Designing an antibody Fv against an archaeal Lrp/AsnC family regulator

Target sequence: MLEHFLSFLCSNQQISRSEGNCLEAYILLNAEPGRIWEVAEATLKIEGVKKAHAVAGQFDAVVYVEFPKMEDLGKIIEKIQHLKGVRGTQTLIAIPPTIRK

Starting Fv: VH: DVQLQESGPSLVKPSQTLSLTCSVTGDSISSNSWSWIRKFPGNRLEYMGYVYGSGSTYYNPSLKSRISITRDTSKNQYYLDLNSVTTEDTATYYCANFDLEYWGQGTLVTVSA VL: DIVLTQSPATLSVTPGNSVSLSCRASQSVLRLLHWYQQKSHESPRLLIKAASTRVSGIPSRFSGSGSGTDFTLSINSVETEDFGMYFCQQDFSSSDTFGGGTKLEIK

Predicted starting complex, target first:
Amino acid sequence: MLEHFLSFLCSNQQISRSEGNCLEAYILLNAEPGRIWEVAEATLKIEGVKKAHAVAGQFDAVVYVEFPKMEDLGKIIEKIQHLKGVRGTQTLIAIPPTIRK
Amino acid sequence: DVQLQESGPSLVKPSQTLSLTCSVTGDSISSNSWSWIRKFPGNRLEYMGYVYGSGSTYYNPSLKSRISITRDTSKNQYYLDLNSVTTEDTATYYCANFDLEYWGQGTLVTVSA
Amino acid sequence: DIVLTQSPATLSVTPGNSVSLSCRASQSVLRLLHWYQQKSHESPRLLIKAASTRVSGIPSRFSGSGSGTDFTLSINSVETEDFGMYFCQQDFSSSDTFGGGTKLEIK
């Protein structure tokens, strides 16, 4: 009776019949000067992080994440905030489009 | 080219506040971030905390209720205050930059009655 | 906190021989693991940053390797000036931690 389900995660490795909608967010962060690229690279190792870019402007990096539940977003944010050199984060949660296929 | 130097008392009595100064040359303290580290007898190193260039601080949780790191940009100095010391706070105290690449010479502080 | 465990605690070596020092992290620190040398009555000196990048001015006999949880500092053909304490340090988390150190001493 053990199901043959693979762990469903919003990642490139997901293989699941419950491919429900993944939630999306953009995490904007500021970092210590000289740590921006190290911080961006470190975020890419966190499960759920799909893209990370150093940027110019008000923020130093933008991190795109996909996650199945809001509690998972909180864990991703906490892991990012505990990276050395991260001064702060601001999260923009994507609003799903209202138009369906 | 960045140089750091610790100064302060070498002897502090239990229950008092240990206060140290780090003087920085070769860089402005307002444009970088700065750390305090200590080395106990027996060669154990402990990271104490840092102050960001913006003035925000991080403190090691083991010290959080007792530690304060402040700065004075006009003197290009930053400071360590450690409250309510015990003999277990006897250590060599170092100031260093954020990435721990440039270190001061260290100052031995003994906590003894 | 991320615990860094260094081994051996003491390493006795004849100058000219090569040695390897180990640092193991209790959880992955990616490549954010750094190596320091501290001689008697001196402050720590950064040797290797980010697991394998030798700092300018450090002799080529020092090299670092590893990622994740297992890291190694290698010293080829140890010289008399190399004796002292060696520490690893991680700055992956805001709570930086150091290993307990390896004392390199003359045999």

The target is an Lrp/AsnC family transcriptional regulator from a Candidatus Bathyarchaeota archaeon. The site includes loop residues Glu32, Pro33, Arg35 and Leu83 to Val86, helical residues Glu38, Ala42, Lys45, Gln81 and His82, and Arg87 on a strand.

Binder residues carry the prefix VH or VL and are numbered sequentially along each chain; unprefixed residues are the target's. Each mutant is compared with the parent, the best design so far. All structures and binding effects are computed, and none has been tested experimentally.

1. What does VH p.Phe98Gln do? This CDR-H3 ring packs against Glu32, Arg35 and Lys84, and its backbone hydrogen-bonds to Lys84. Result: Predicted affinity falls sharply, and no reliable pose emerges. A flexible amide probably cannot replace the ring's broad surface against these long side chains.

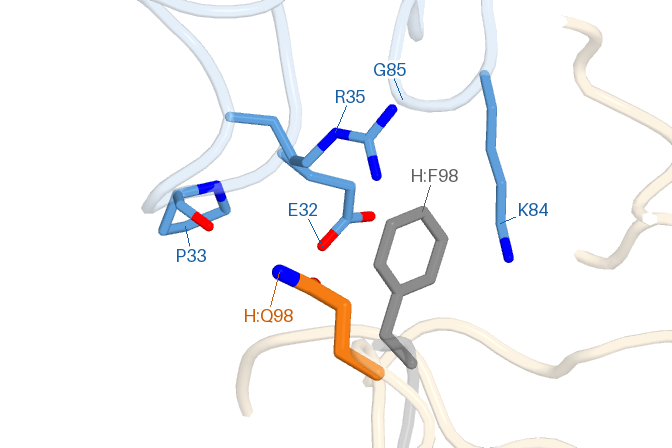
VH p.Phe98Gln overlaid on the parent's pose near Glu32, Arg35 and Lys84, with the old side chain gray, the new one orange and target residues blue. Throughout, dashed lines are the polar contacts of just the one model drawn; the text counts only contacts that most of the models share.

2. How does VH p.Ser33Leu + VL p.Ser93Gly fare? VH Ser33 in CDR-H1 hydrogen-bonds to Glu32, while VL Ser93 in CDR-L3 only grazes His82 and Lys84. Result: The pair is predicted to be severely damaging, leaving the pose uncertain. Leucine lacks the bonding hydroxyl and glycine may loosen its loop, so either could be responsible.

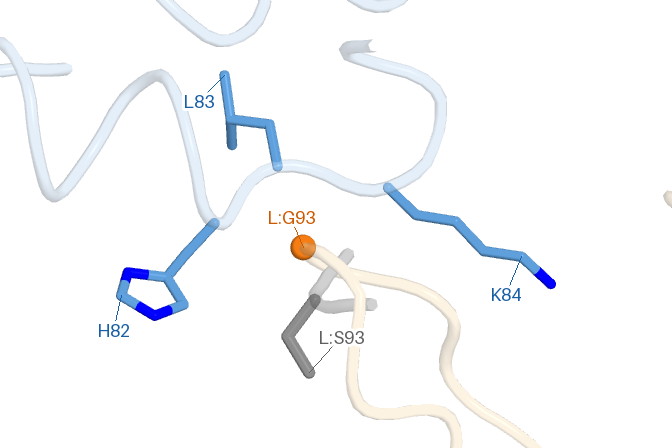
VL p.Ser93Gly overlaid on the parent's pose beside His82, Leu83 and Lys84.

3. What follows from VL p.Asp91Glu + VL p.Phe92Met? In CDR-L3, the aspartate forms a salt bridge and a backbone hydrogen bond with Arg35 and touches Lys84. The phenylalanine rests on Leu83 and bonds backbone to backbone with Lys84. Result: Predicted affinity falls, with no dependable pose. Charge and hydrophobicity are preserved, which suggests that shape matters at one or both positions.

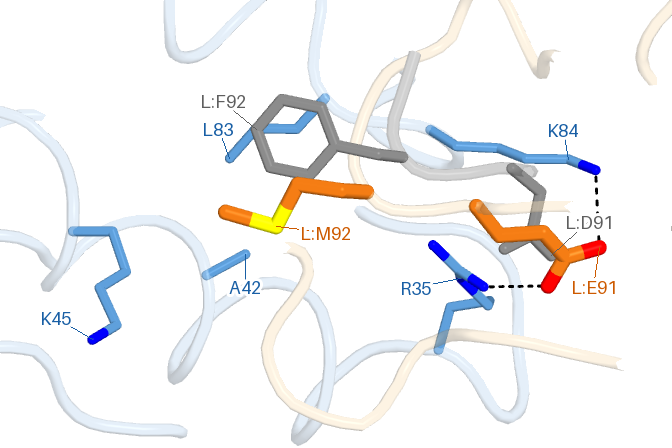
VL p.Asp91Glu + VL p.Phe92Met with Arg35, Leu83 and Lys84.

4. What happens in CDR-H2 with VH p.Tyr52Asn + VH p.Ser54Glu? The tyrosine packs on Glu32 and Arg87 and hydrogen-bonds to the Val86 backbone; the serine makes no lasting contact. Result: Predicted affinity rises, and this mutant becomes the parent. VH Asn52 and nearby VH Tyr50 both touch and hydrogen-bond to Glu32, while VH Glu54 forms a salt bridge with Arg87. Giving each charge a polar partner plausibly helps, though the edits' shares are unknown.

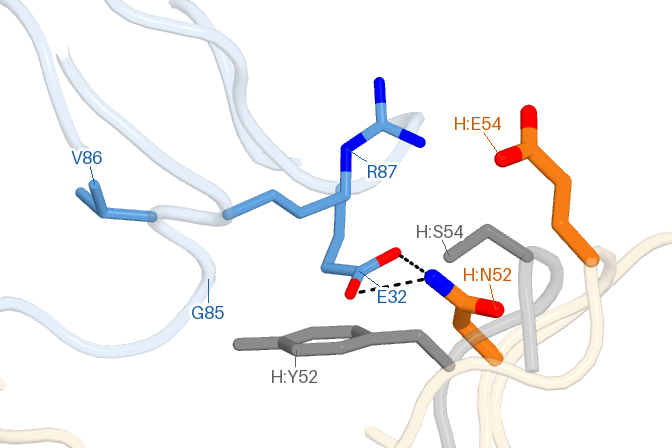
VH p.Tyr52Asn + VH p.Ser54Glu with Glu32, Val86 and Arg87.

5. What about VH p.Asn52Asp + VL p.Asp91Leu? The asparagine hydrogen-bonds to Glu32, and the aspartate pairs with Arg35. Result: Predicted affinity drops steeply, and the Fv cannot be placed confidently. One edit brings like charges together and the other removes a salt bridge; this mutant cannot separate their effects.

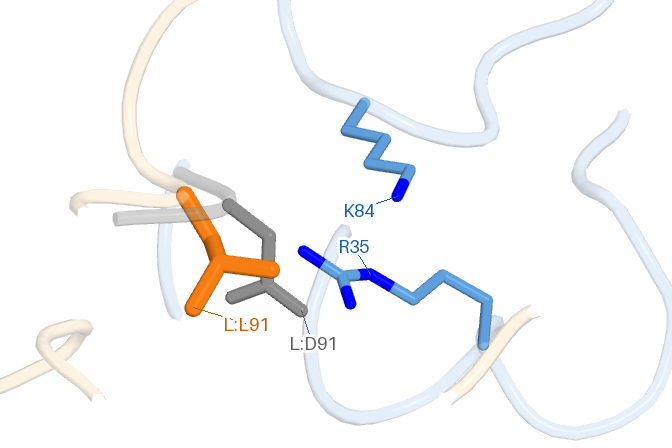
VL p.Asp91Leu overlaid on the parent's pose near Arg35 and Lys84.

6. What does VL p.Asp91Ala do alone? The parent holds Arg35 through both this residue's carboxylate and its backbone. Result: The edit is predicted to be highly damaging, and no clear pose remains. Alanine retains the backbone groups and adds no bulk, pointing to the lost carboxylate as the cause.

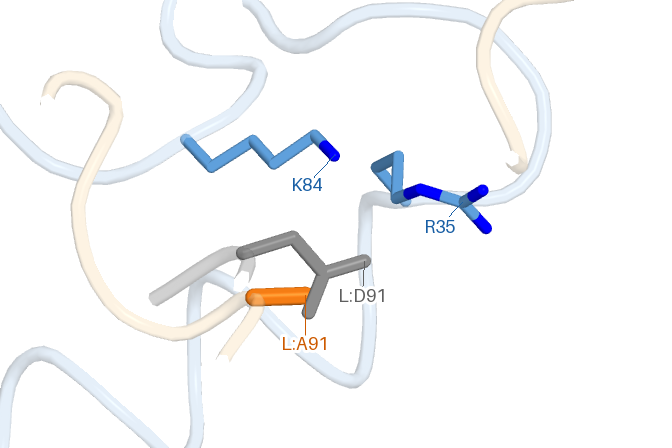
VL p.Asp91Ala beside Arg35 and Lys84.

7. How does CDR-H3 respond to VH p.Asp99Pro? This aspartate only brushes Arg35. Result: There is a large fall in predicted affinity, with the pose unresolved. So faint a contact hardly explains it. Proline may distort the loop next to VH Phe98, or the nearby negative charge may matter.

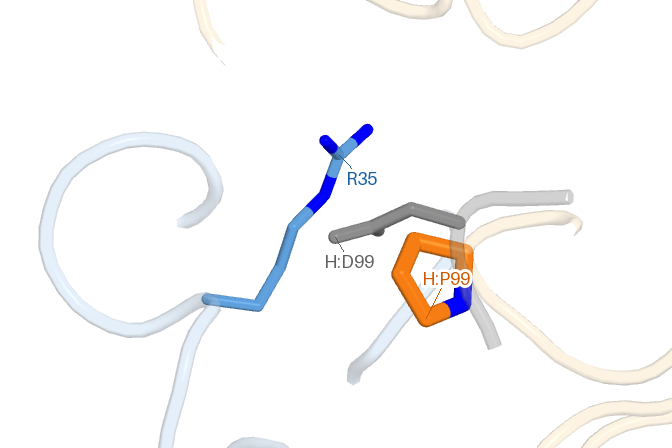
VH p.Asp99Pro beside Arg35.

8. What comes of VL p.Asp91Asn + VL p.Asp96His? These CDR-L3 aspartates form salt bridges with Arg35 and Lys84, respectively. Result: Predicted affinity falls a long way, without a trustworthy pose. Both replacements are polar, but neither is negative, as this basic patch seems to require. The contribution of VL Asp96 is not isolated.

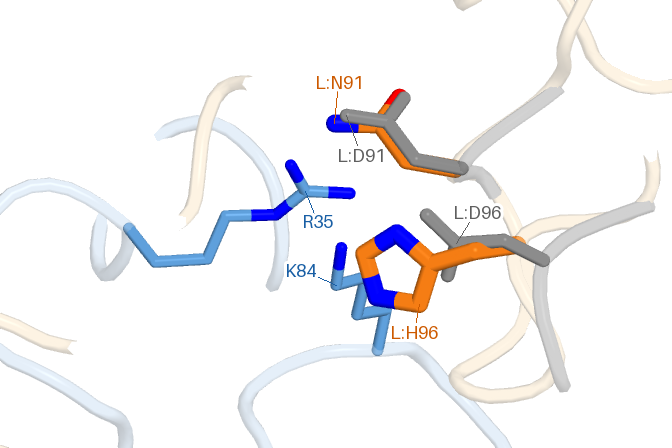
VL p.Asp91Asn + VL p.Asp96His overlaid on the parent's pose near Arg35 and Lys84.

9. What is the effect of VL p.Asp91Trp? Again, the outgoing residue is the salt-bridge partner of Arg35. Result: Tryptophan is predicted to be very damaging and yields no convincing pose. An indole can stack on arginine, but here it apparently cannot make up for the charge, and may also crowd the site.

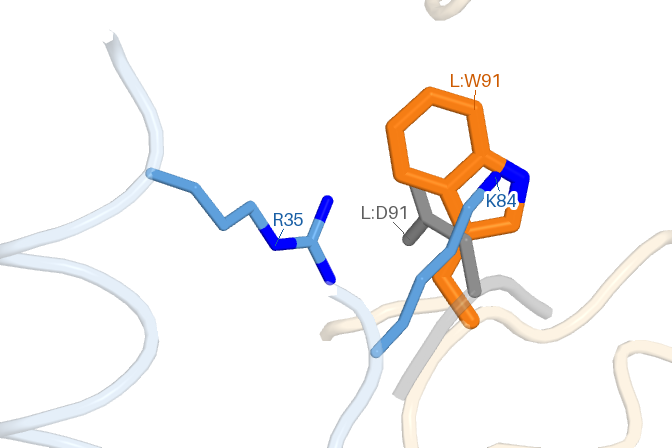
VL p.Asp91Trp overlaid on the parent's pose near Arg35 and Lys84.

10. And VH p.Phe98Trp? The phenylalanine lies against Glu32, Arg35 and Lys84, with a backbone hydrogen bond to the last. Result: Predicted affinity falls, though less than with glutamine. Tryptophan keeps the packing and reaches Gly85, but the hydrogen bond disappears. An aromatic ring seems to suit this spot, with the larger one perhaps displacing the loop.

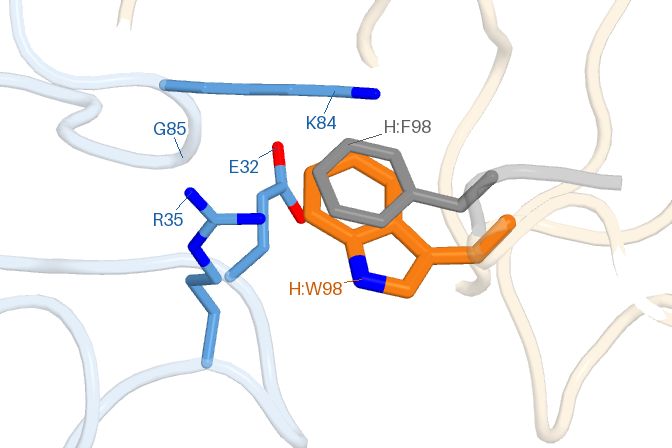
VH p.Phe98Trp among Glu32, Arg35, Lys84 and Gly85.

11. What does VL p.Phe92Tyr bring? The existing ring packs on Leu83, and its backbone bonds to that of Lys84. Result: The edit is predicted to be advantageous and is carried forward. Both contacts persist, and VL Leu32 now touches Glu38. The added hydroxyl has no evident partner, so the contacts do not clearly explain the gain.

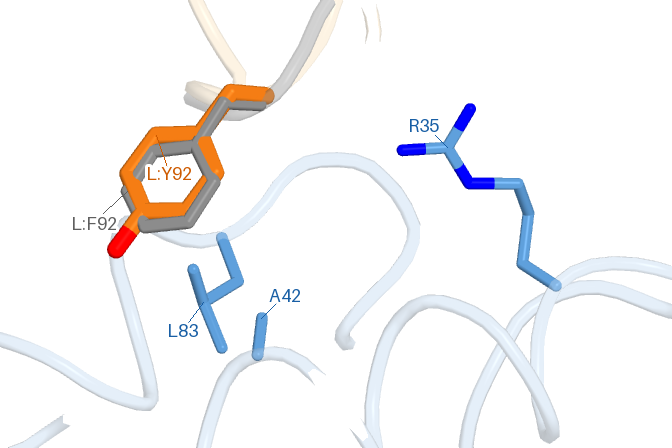
VL p.Phe92Tyr with Arg35, Ala42 and Leu83.

12. How does VL p.Ser93Leu + VL p.Ser94Lys compare? VL Ser93 skims His82 and Lys84, while VL Ser94 hydrogen-bonds to the His82 backbone. Result: Predicted affinity rises, giving a new parent. VL Leu93 packs on His82 and Leu83. VL Lys94 keeps the backbone-to-backbone bond with His82, lies against His82 and Lys84, and hydrogen-bonds to the backbones of Gln81 and Val86. Elsewhere, VH Tyr50 trades Glu32 for Lys84, VH Glu54 packs on Arg87, and VL Leu32 leaves Glu38. The longer side chains probably help by covering nonpolar surface and reaching exposed carbonyls, but neither can be credited alone.

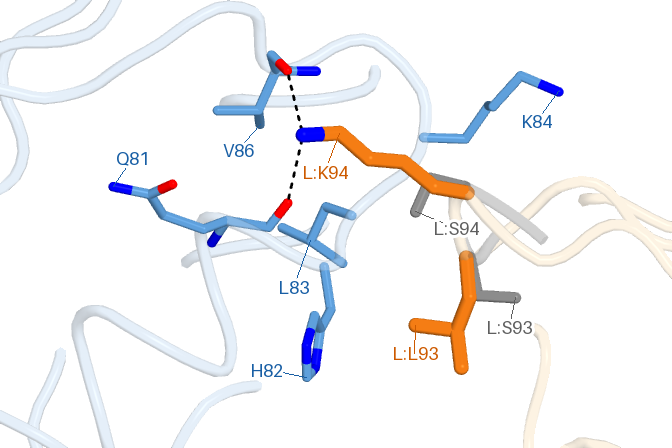
VL p.Ser93Leu + VL p.Ser94Lys along Gln81, His82, Leu83, Lys84 and Val86.

13. Where does VH p.Tyr50Leu + VL p.Tyr92Leu lead? VH Tyr50 in CDR-H2 rests on Lys84; VL Tyr92 covers Leu83 and bonds to the Lys84 backbone. Result: Predicted affinity falls heavily, and no pose is well supported. Branched leucine may be a poor substitute for a flat ring at either position or both.

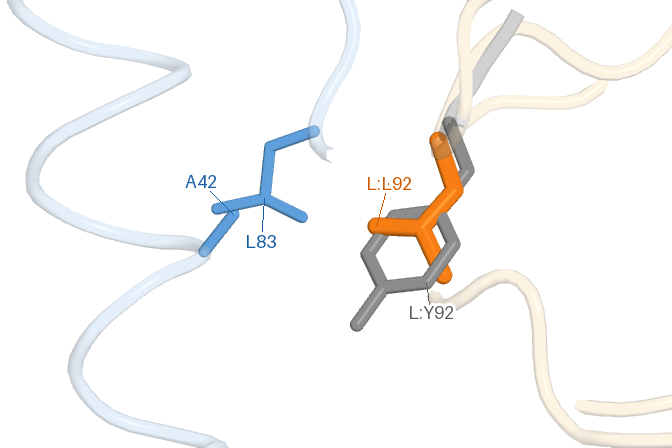
VL p.Tyr92Leu overlaid on the parent's pose near Ala42 and Leu83.

14. What does VL p.Asp91Glu do by itself? The aspartate still makes its salt bridge and backbone bond to Arg35. Result: It is predicted to be damaging, though less so than the uncharged replacements were. Glutamate forms salt bridges with Arg35 and Lys84 but loses the backbone bond. VH Tyr50 and VL Lys94 stop packing on Lys84, while VL Leu32 regains Glu38. The extra methylene likely disturbs the fit, outweighing the added salt bridge.

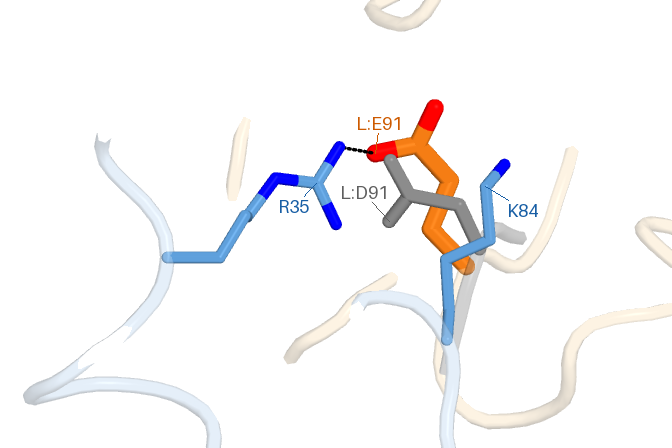
VL p.Asp91Glu with Arg35 and Lys84.

15. What results from VH p.Asn52Asp + VL p.Leu93Tyr? The asparagine touches and hydrogen-bonds to Glu32; the leucine packs on His82 and Leu83. Result: The pair is predicted to be tolerated, with affinity about level, and the parent stays. VH Asp52 puts a like charge near Glu32, while VL Tyr93 keeps the leucine's contacts. VL Tyr92 gains Ala42 and VL Lys94 gains Leu83, but VH Tyr50 no longer packs on Lys84, nor VH Glu54 on Arg87. Gains and losses may cancel. This also suggests that the VL edit drove the fall in mutant 5.

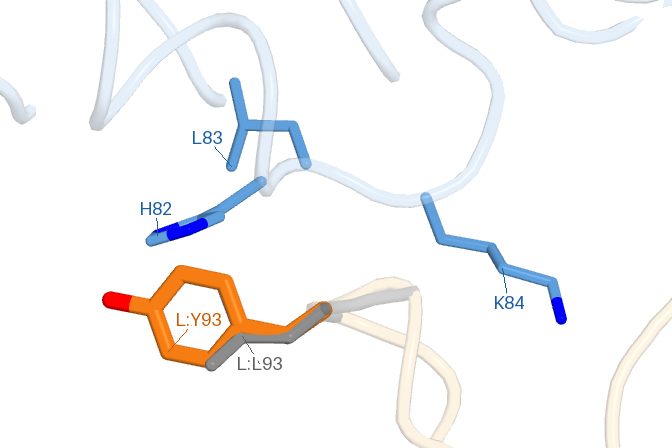
VL p.Leu93Tyr beside His82, Leu83 and Lys84.

The best design is mutant 12, carrying VH p.Tyr52Asn + VH p.Ser54Glu + VL p.Phe92Tyr + VL p.Ser93Leu + VL p.Ser94Lys. Its predicted affinity is far above the start's, and its interface is modeled with confidence.

Final Fv: VH: DVQLQESGPSLVKPSQTLSLTCSVTGDSISSNSWSWIRKFPGNRLEYMGYVNGEGSTYYNPSLKSRISITRDTSKNQYYLDLNSVTTEDTATYYCANFDLEYWGQGTLVTVSA VL: DIVLTQSPATLSVTPGNSVSLSCRASQSVLRLLHWYQQKSHESPRLLIKAASTRVSGIPSRFSGSGSGTDFTLSINSVETEDFGMYFCQQDYLKSDTFGGGTKLEIK

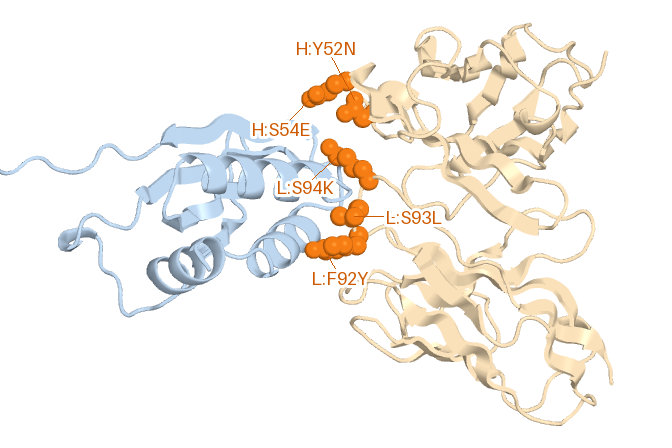
The final complex, with the target pale blue, the binder pale orange and side chains that differ from the start as orange spheres.

What does this target want? The predictions favor carboxylates facing its basic residues: above all VL Asp91 at Arg35, where both charge and length appear to count. The final model also pairs VH Asp99 with Arg35, VL Asp96 with Lys84 and VH Glu54 with Arg87, while VH Ser33 and VH Asn52 supply neutral hydrogen bonds to Glu32.

Around these, the predictions favor phenylalanine at VH 98 and tyrosine at VL 92, with VH Tyr50 kept against Lys84 and VL Leu30 against Ala42 and Lys45. Along the stretch from Gln81 to Val86, they favor a sizable hydrophobic residue at VL 93 together with lysine at VL 94. They argue against neutralizing or lengthening VL Asp91, swapping VH Phe98 for an amide or a larger ring, putting proline at VH 99, and replacing both VH Tyr50 and VL Tyr92 with leucine.